Scientist: The target is the DUF5318 domain-containing protein from unclassified Corynebacterium.
Target sequence: MATFSTPVSHMLQRAQALRGLKAGTRRQEELCDASFLLSTAAQFHGTQAGRTCPVCASDELKEVLWVHGEELGRASNTARTHEEILRMADAGAHFEVHTVEVCPACRWNHILVARSVGPDEKPK
Starting binder, the first template: SSEEEARRAFMEASRRFLELVMEARRRGEKLRKPSREIEEAAEEALRQAAKVGKSGEIFDMVQRILNQ

Predicted structure:
Amino acid sequence: MATFSTPVSHMLQRAQALRGLKAGTRRQEELCDASFLLSTAAQFHGTQAGRTCPVCASDELKEVLWVHGEELGRASNTARTHEEILRMADAGAHFEVHTVEVCPACRWNHILVARSVGPDEKPK
Amino acid sequence: SSEEEARRAFMEASRRFLELVMEARRRGEKLRKPSREIEEAAEEALRQAAKVGKSGEIFDMVQRILNQ
């Protein structure tokens, strides 16, 4: 099966962004800037986050798995299910997977965790 | 029937999205920042695809087309 790297957390950067918003040193339009594709992925492909949006308190907050990498070609910079990611790695691709939270209501978005993924090298 | 109506609505919404994309490409327009009309057509195609169990397929198509 696929092999995932140790996760790299972005939760400190997320907290800093939210503190900036509350303090007025960051503007909402700078942070709530999810692209159409990312917002659409959250609506139609994302999973329930199980918590409210930290900006607008909407209960529609979603998590998406966003992939990118040279070996993915045109599949790079797209949202995928976990099952699709496993299949892509089993097919021999090495790429990055970002867990991203996205609010479809206000377009808040932030990476939570980053991982590299590739084909399972063990066992033989 | 209701299933036939849903399938017809899905096909129509999908066709409209693709027509708008083809027109935008003919005019040399960038699809990474699609017009509001294309965005609305994509959303409608996805909404209708969900009703006929084709969400994943259509989402994958929309991603491929608009990620250019």
Structures and outcomes alike come from a structure prediction model here; no assay has measured any binding.

Scientist: Round one is F59Y. Phe59 sits in the binder's helix 3 and packs against the target's Thr40, Ala41, His45 and Ala79. What does the replacement do?

Colleague: It gives a predicted loss, so the template stays. The model no longer places Tyr59 with confidence. Tyrosine keeps the ring but adds a hydroxyl, and that extra polarity probably sits poorly in a largely nonpolar contact.

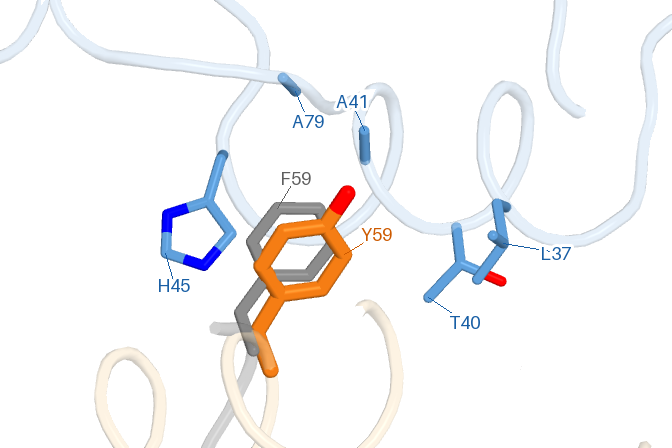
Close-up of F59Y, with the old side chain gray, the new one orange and target residues Leu37, Thr40, Ala41, His45 and Ala79 blue. The close-ups each come from a single predicted structure, whose polar contacts are dashed; only those that persist from model to model count as bonds in the text.

Scientist: Next come R47P and L66Y together. Arg47, in helix 2, only grazes the target's Phe44, while Leu66, in helix 3, rests on Phe36.

Colleague: Predicted affinity falls, and the template is unchanged. Neither new residue settles into a reliable position. Proline tends to disrupt a helix, which may matter at position 47, but the pair can't be pulled apart.

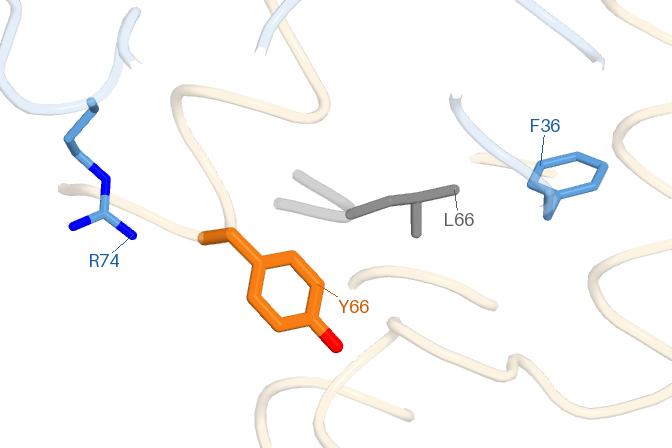
Close-up of L66Y, laid onto the earlier design's pose, with target residues Phe36 and Arg74.

Scientist: Back to position 59 with F59R. The same Phe59 contacts are at stake: Thr40, Ala41, His45 and Ala79.

Colleague: The modelled interface deteriorates, and Phe59 stays. Arg59 has no dependable placement. A charged side chain is likely a poor substitute for a nonpolar ring here.

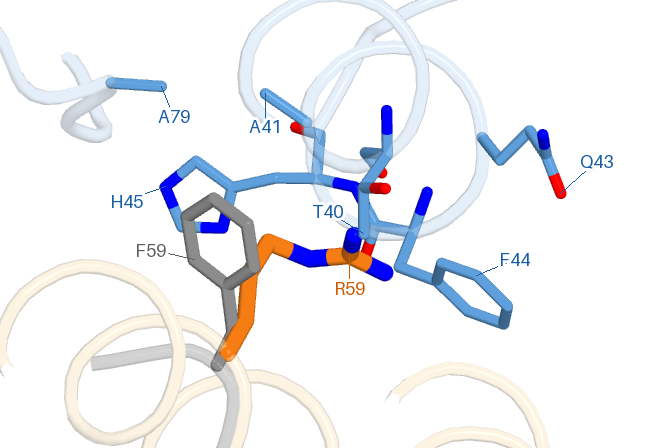
Close-up of F59R, laid onto the earlier design's pose, with target residues Thr40, Ala41, Gln43, Phe44, His45 and Ala79.

Scientist: This round pairs E39K with L46T, both in helix 2. Glu39 lies against the target's Phe36, and Leu46 against Phe44.

Colleague: The double variant is expected to be a weaker binder, so neither edit is kept. The model is unsure where both new side chains go. Threonine offers Phe44 less nonpolar surface than leucine, and lysine reverses the charge at 39; either could contribute.

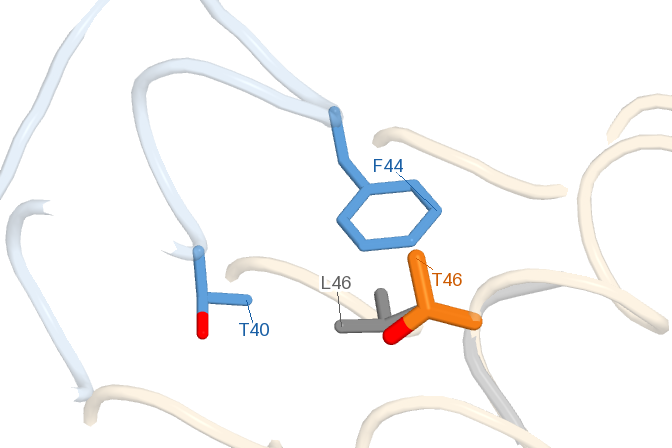
Close-up of L46T, laid onto the earlier design's pose, with target residues Thr40 and Phe44.

Scientist: Now three replacements at once: E43R, Q63M and N67T. Glu43, in helix 2, packs on Phe36. In helix 3, Gln63 packs on Leu37 and Thr78 and its side chain hydrogen-bonds to the backbone of Ala79, while Asn67's side chain hydrogen-bonds to the backbone of Ser76.

Colleague: A predicted loss again, with the template left alone. None of the three new residues is confidently positioned. Methionine lacks the amide that glutamine uses for hydrogen bonding, a plausible cost, though the trio hides each edit's share.

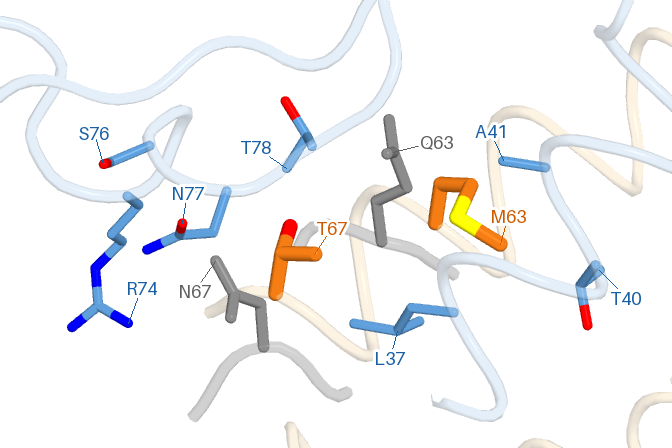
Close-up of N67T and Q63M, with target residues Leu37, Thr40, Ala41, Arg74, Ser76, Asn77 and Thr78.

Scientist: What about P34A? Pro34 is in a loop of the binder and makes only slight contact with the target's Phe36.

Colleague: The design is expected to be a weaker binder, and Pro34 remains. Ala34 has no clear pose. Alanine is smaller and lets the backbone flex more, so the loop may be less well held; the slight contact alone explains little.

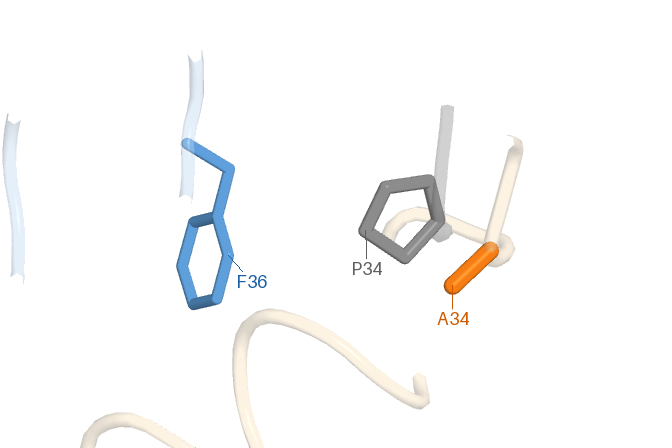
Close-up of P34A, with target residue Phe36.

Scientist: Three helix 2 replacements follow: A42S, L46I and R47A. Ala42 packs on Phe36, Leu46 packs on Phe44, and Arg47 just brushes Phe44.

Colleague: Predicted affinity drops, and all three are set aside. The new side chains lack a trustworthy placement. Serine brings a polar group towards Phe36, one possible cause, but the edits aren't separated.

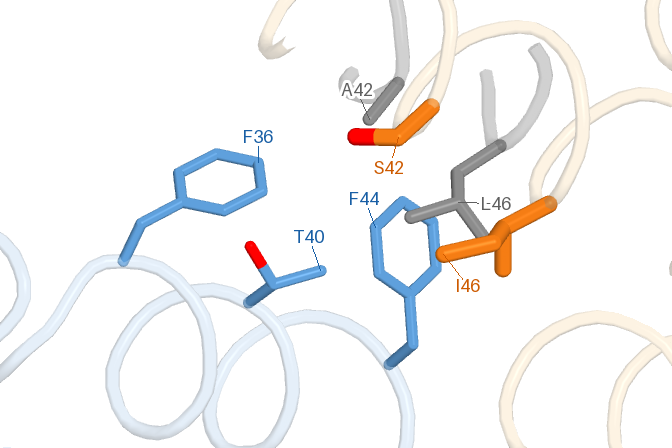
Close-up of L46I and A42S, with target residues Phe36, Thr40 and Phe44.

Scientist: In helix 3, G56R replaces a glycine that has no lasting contact with the target.

Colleague: Here the modelled interface improves, and G56R joins the template. Arg56 now packs on the target's His45 and forms a salt bridge with Glu84. The likely reason is the pairing of opposite charges where glycine had no side chain to offer.

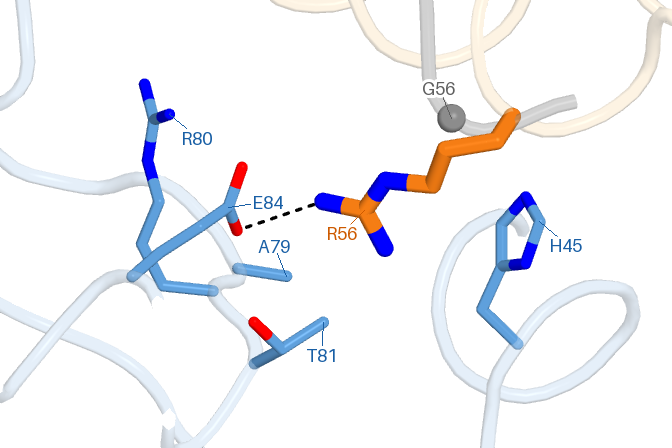
Close-up of G56R, with target residues His45, Ala79, Arg80, Thr81 and Glu84.

Scientist: The same position changes again, with R56D. Arg56 brings its His45 packing and Glu84 salt bridge into this round.

Colleague: A predicted loss, so Arg56 stays. Asp56 keeps only a glancing contact with His45, and the salt bridge is gone. Aspartate has the same negative charge as Glu84, which probably makes it unwelcome.

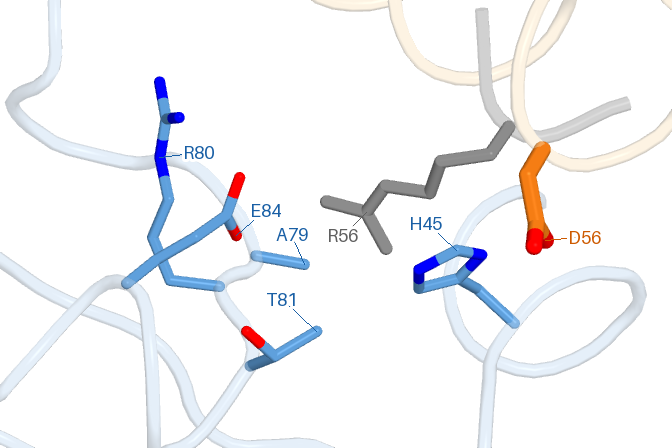
Close-up of R56D, with target residues His45, Ala79, Arg80, Thr81 and Glu84.

Scientist: E39D is a single change in helix 2. Glu39 still packs on the target's Phe36.

Colleague: Predicted affinity falls sharply, and the template holds. The model loses confidence in where Asp39 sits. The charge is unchanged but the side chain is shorter, so reach may matter.

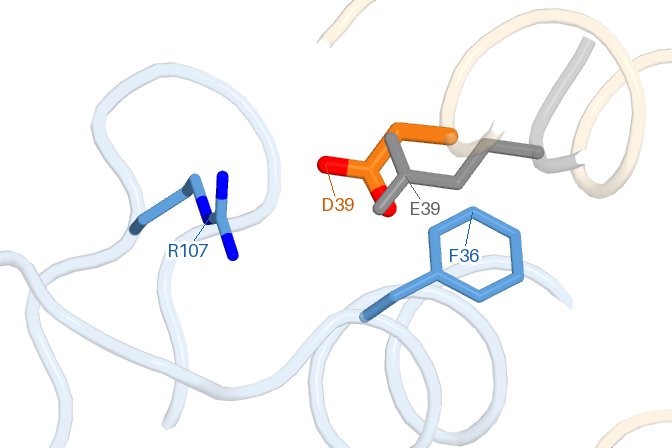
Close-up of E39D, with target residues Phe36 and Arg107.

Scientist: L66W is next, in helix 3. In the current template, Leu66 packs on both Phe36 and Leu37 of the target.

Colleague: This variant is expected to be a stronger binder, and Trp66 is carried forward. It touches the same two residues, Phe36 and Leu37. Tryptophan's larger aromatic surface probably suits that nonpolar pair.

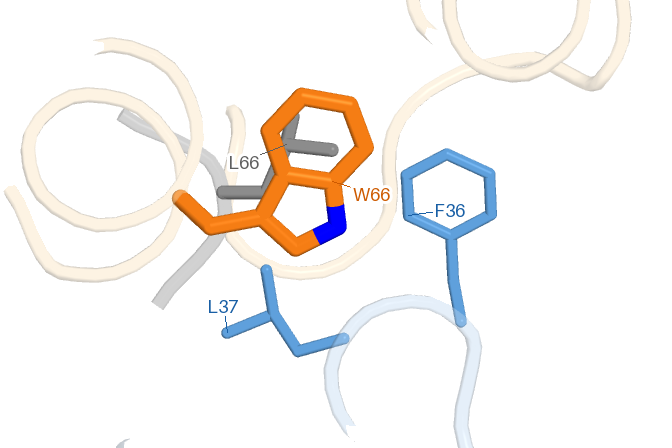
Close-up of L66W, with target residues Phe36 and Leu37.

Scientist: Two replacements go together here: E43L in helix 2 and N67D in helix 3. Glu43 packs on Phe36; Asn67's side chain hydrogen-bonds to the backbone of Arg74 and Ser76.

Colleague: The modelled interface deteriorates, so both are dropped. Leu43 still packs on Phe36, but Asp67 has no steady contact with the target. Losing those hydrogen bonds is a reasonable suspect, though this round alone can't assign the blame.

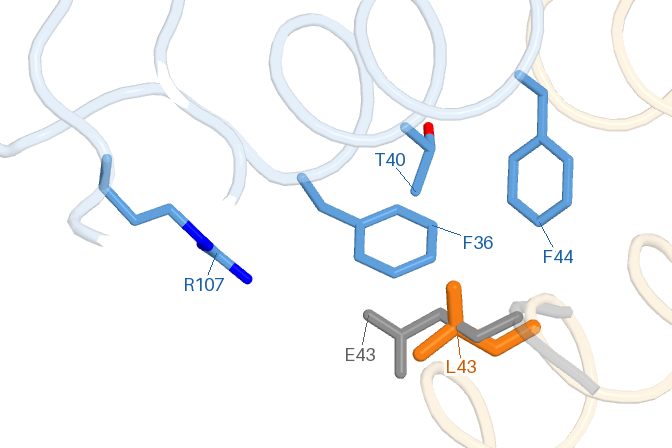
Close-up of E43L, with target residues Phe36, Thr40, Phe44 and Arg107.

Scientist: E40D, also in helix 2, alters a glutamate without steady target contact.

Colleague: Predicted affinity is about level, and the template doesn't change. Asp40 makes no steady contact either. An acid replaces an acid away from the interface, so little difference is unsurprising.

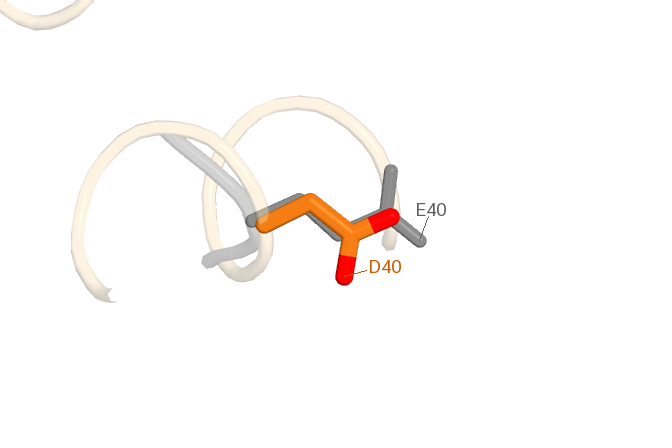
Close-up of E40D, with no target residue close enough to be drawn.

Scientist: And A50K? Ala50, in helix 2, has no steady contact with the target.

Colleague: The prediction is again roughly unchanged, and Ala50 stays. Lys50 finds no lasting partner on the target, which fits the flat result.

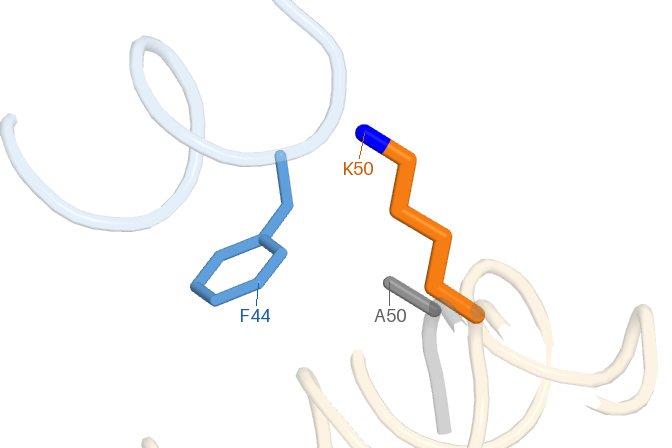
Close-up of A50K, with target residue Phe44.

Scientist: Position 43 returns with E43M on its own. Glu43 packs on Phe36.

Colleague: It is expected to be a weaker binder, so Glu43 is retained. Yet Met43 packs on both Phe36 and Phe44, one more residue than before. The contacts don't explain this loss.

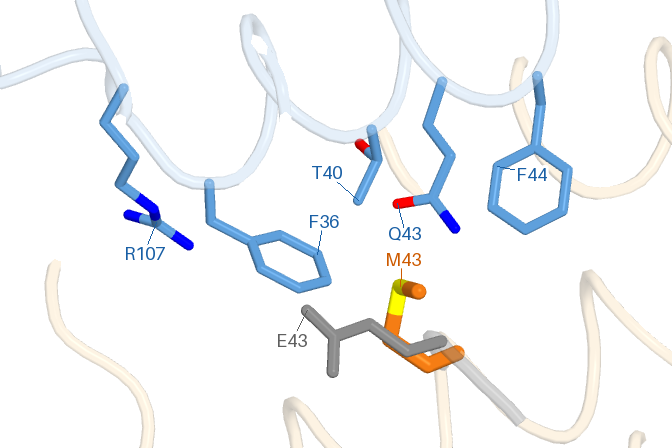
Close-up of E43M, with target residues Phe36, Thr40, Gln43, Phe44 and Arg107.

Scientist: E39Q keeps a side chain of similar size but removes the charge. Glu39 packs on Phe36.

Colleague: A large predicted loss, and Glu39 stays. Gln39 still packs on Phe36. Elsewhere, Phe59 and Gln63 gain packing on Leu37 while Trp66 loses its own. These shifts don't account for the size of the drop; the missing negative charge is a possible factor.

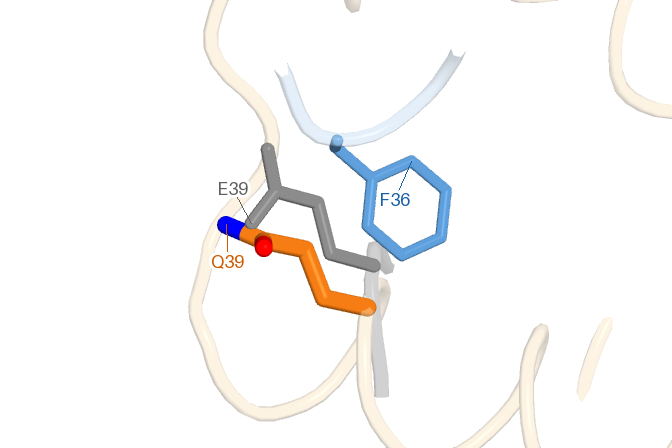
Close-up of E39Q, with target residue Phe36.

Scientist: F59I tests an aliphatic side chain in helix 3. In this template, Phe59 packs on Thr40, Ala41 and Ala79.

Colleague: Predicted affinity falls heavily, and Phe59 is kept. Ile59 has no assured position. Isoleucine is nonpolar but smaller and not aromatic, so it probably fills this site less well.

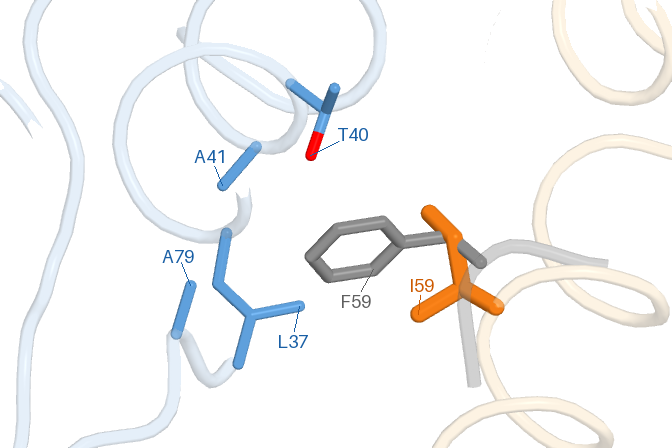
Close-up of F59I, laid onto the earlier design's pose, with target residues Leu37, Thr40, Ala41 and Ala79.

Scientist: E43L comes back, this time with A50K. Glu43 packs on Phe36, and Ala50 has no steady target contact.

Colleague: The pair brings a predicted gain, and both enter the template. Leu43 packs on Phe36, and Lys50 now packs on Phe44. A50K alone made little difference, so E43L probably contributes, perhaps because leucine suits an aromatic neighbor better than a charged side chain. The two may also work together. This result also makes N67D the likelier culprit in the earlier pairing with E43L.

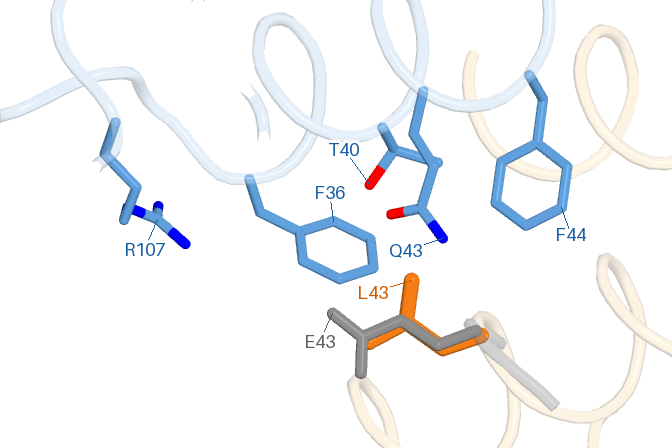
Close-up of E43L, with target residues Phe36, Thr40, Gln43, Phe44 and Arg107.

Scientist: L31M, I58L and M61L arrive together. Leu31 is in a loop, Ile58 and Met61 are in helix 3, and none has steady contact with the target.

Colleague: The modelled interface improves, and all three are carried forward. The new residues still make no steady target contact, though Gln63 now packs on Leu37. Any benefit may be indirect; the contacts barely explain it, and the three can't be separated.

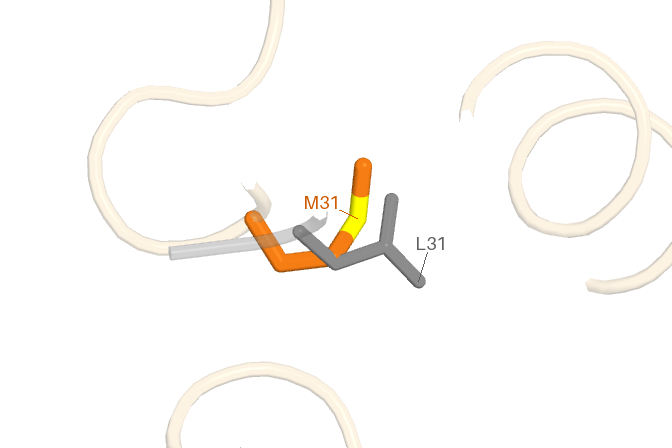
Close-up of L31M, with no target residue close enough to be drawn.

Scientist: So which design ends up best?

Colleague: The template after that round, carrying G56R, L66W, E43L, A50K, L31M, I58L and M61L. Its predicted affinity is far better than the starting binder's.
Final binder: SSEEEARRAFMEASRRFLELVMEARRRGEKMRKPSREIEEAALEALRQAKKVGKSRELFDLVQRIWNQ

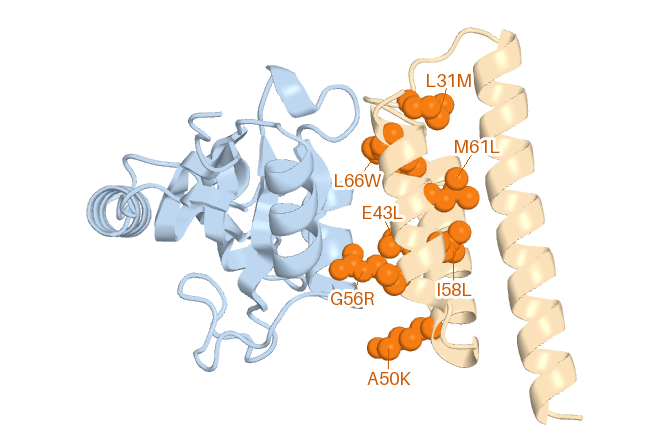
The whole final complex, with the target pale blue, the binder pale orange and the side chains that differ from the start shown as orange spheres.

Scientist: What does this target want from a binder?

Colleague: The predictions favor a nonpolar face on helices 2 and 3, framed by a few specific polar contacts. Position 59 carries much of it: phenylalanine lies against Thr40, Ala41 and His45, and tyrosine, arginine and isoleucine all fare worse. At 66, tryptophan on Phe36 and Leu37 is preferred to leucine; tyrosine was seen only alongside a helix proline, so it remains unresolved.

Scientist: And helix 2?

Colleague: Keep Glu39, since aspartate and glutamine each bring a large predicted loss. Leucine at 43 looks favorable with Lys50, whereas methionine alone does not. Leu46 on Phe44 and Ala42 on Phe36 are sensible to keep, but their replacements were only tested in groups.

Scientist: Where does polarity help?

Colleague: At 56, arginine is favored near His45 and Glu84, and aspartate is best avoided. The final model keeps the His45 packing but no longer shows a clear salt bridge. Gln63 and Asn67 hydrogen-bond through their side chains to the target's backbone, at Ala79 and at Arg74 and Ser76; retaining them is prudent, though their replacements were never tested alone. One blemish remains: the binder's Asp60 lies near Glu84, which has the same charge, and no round tests a change there.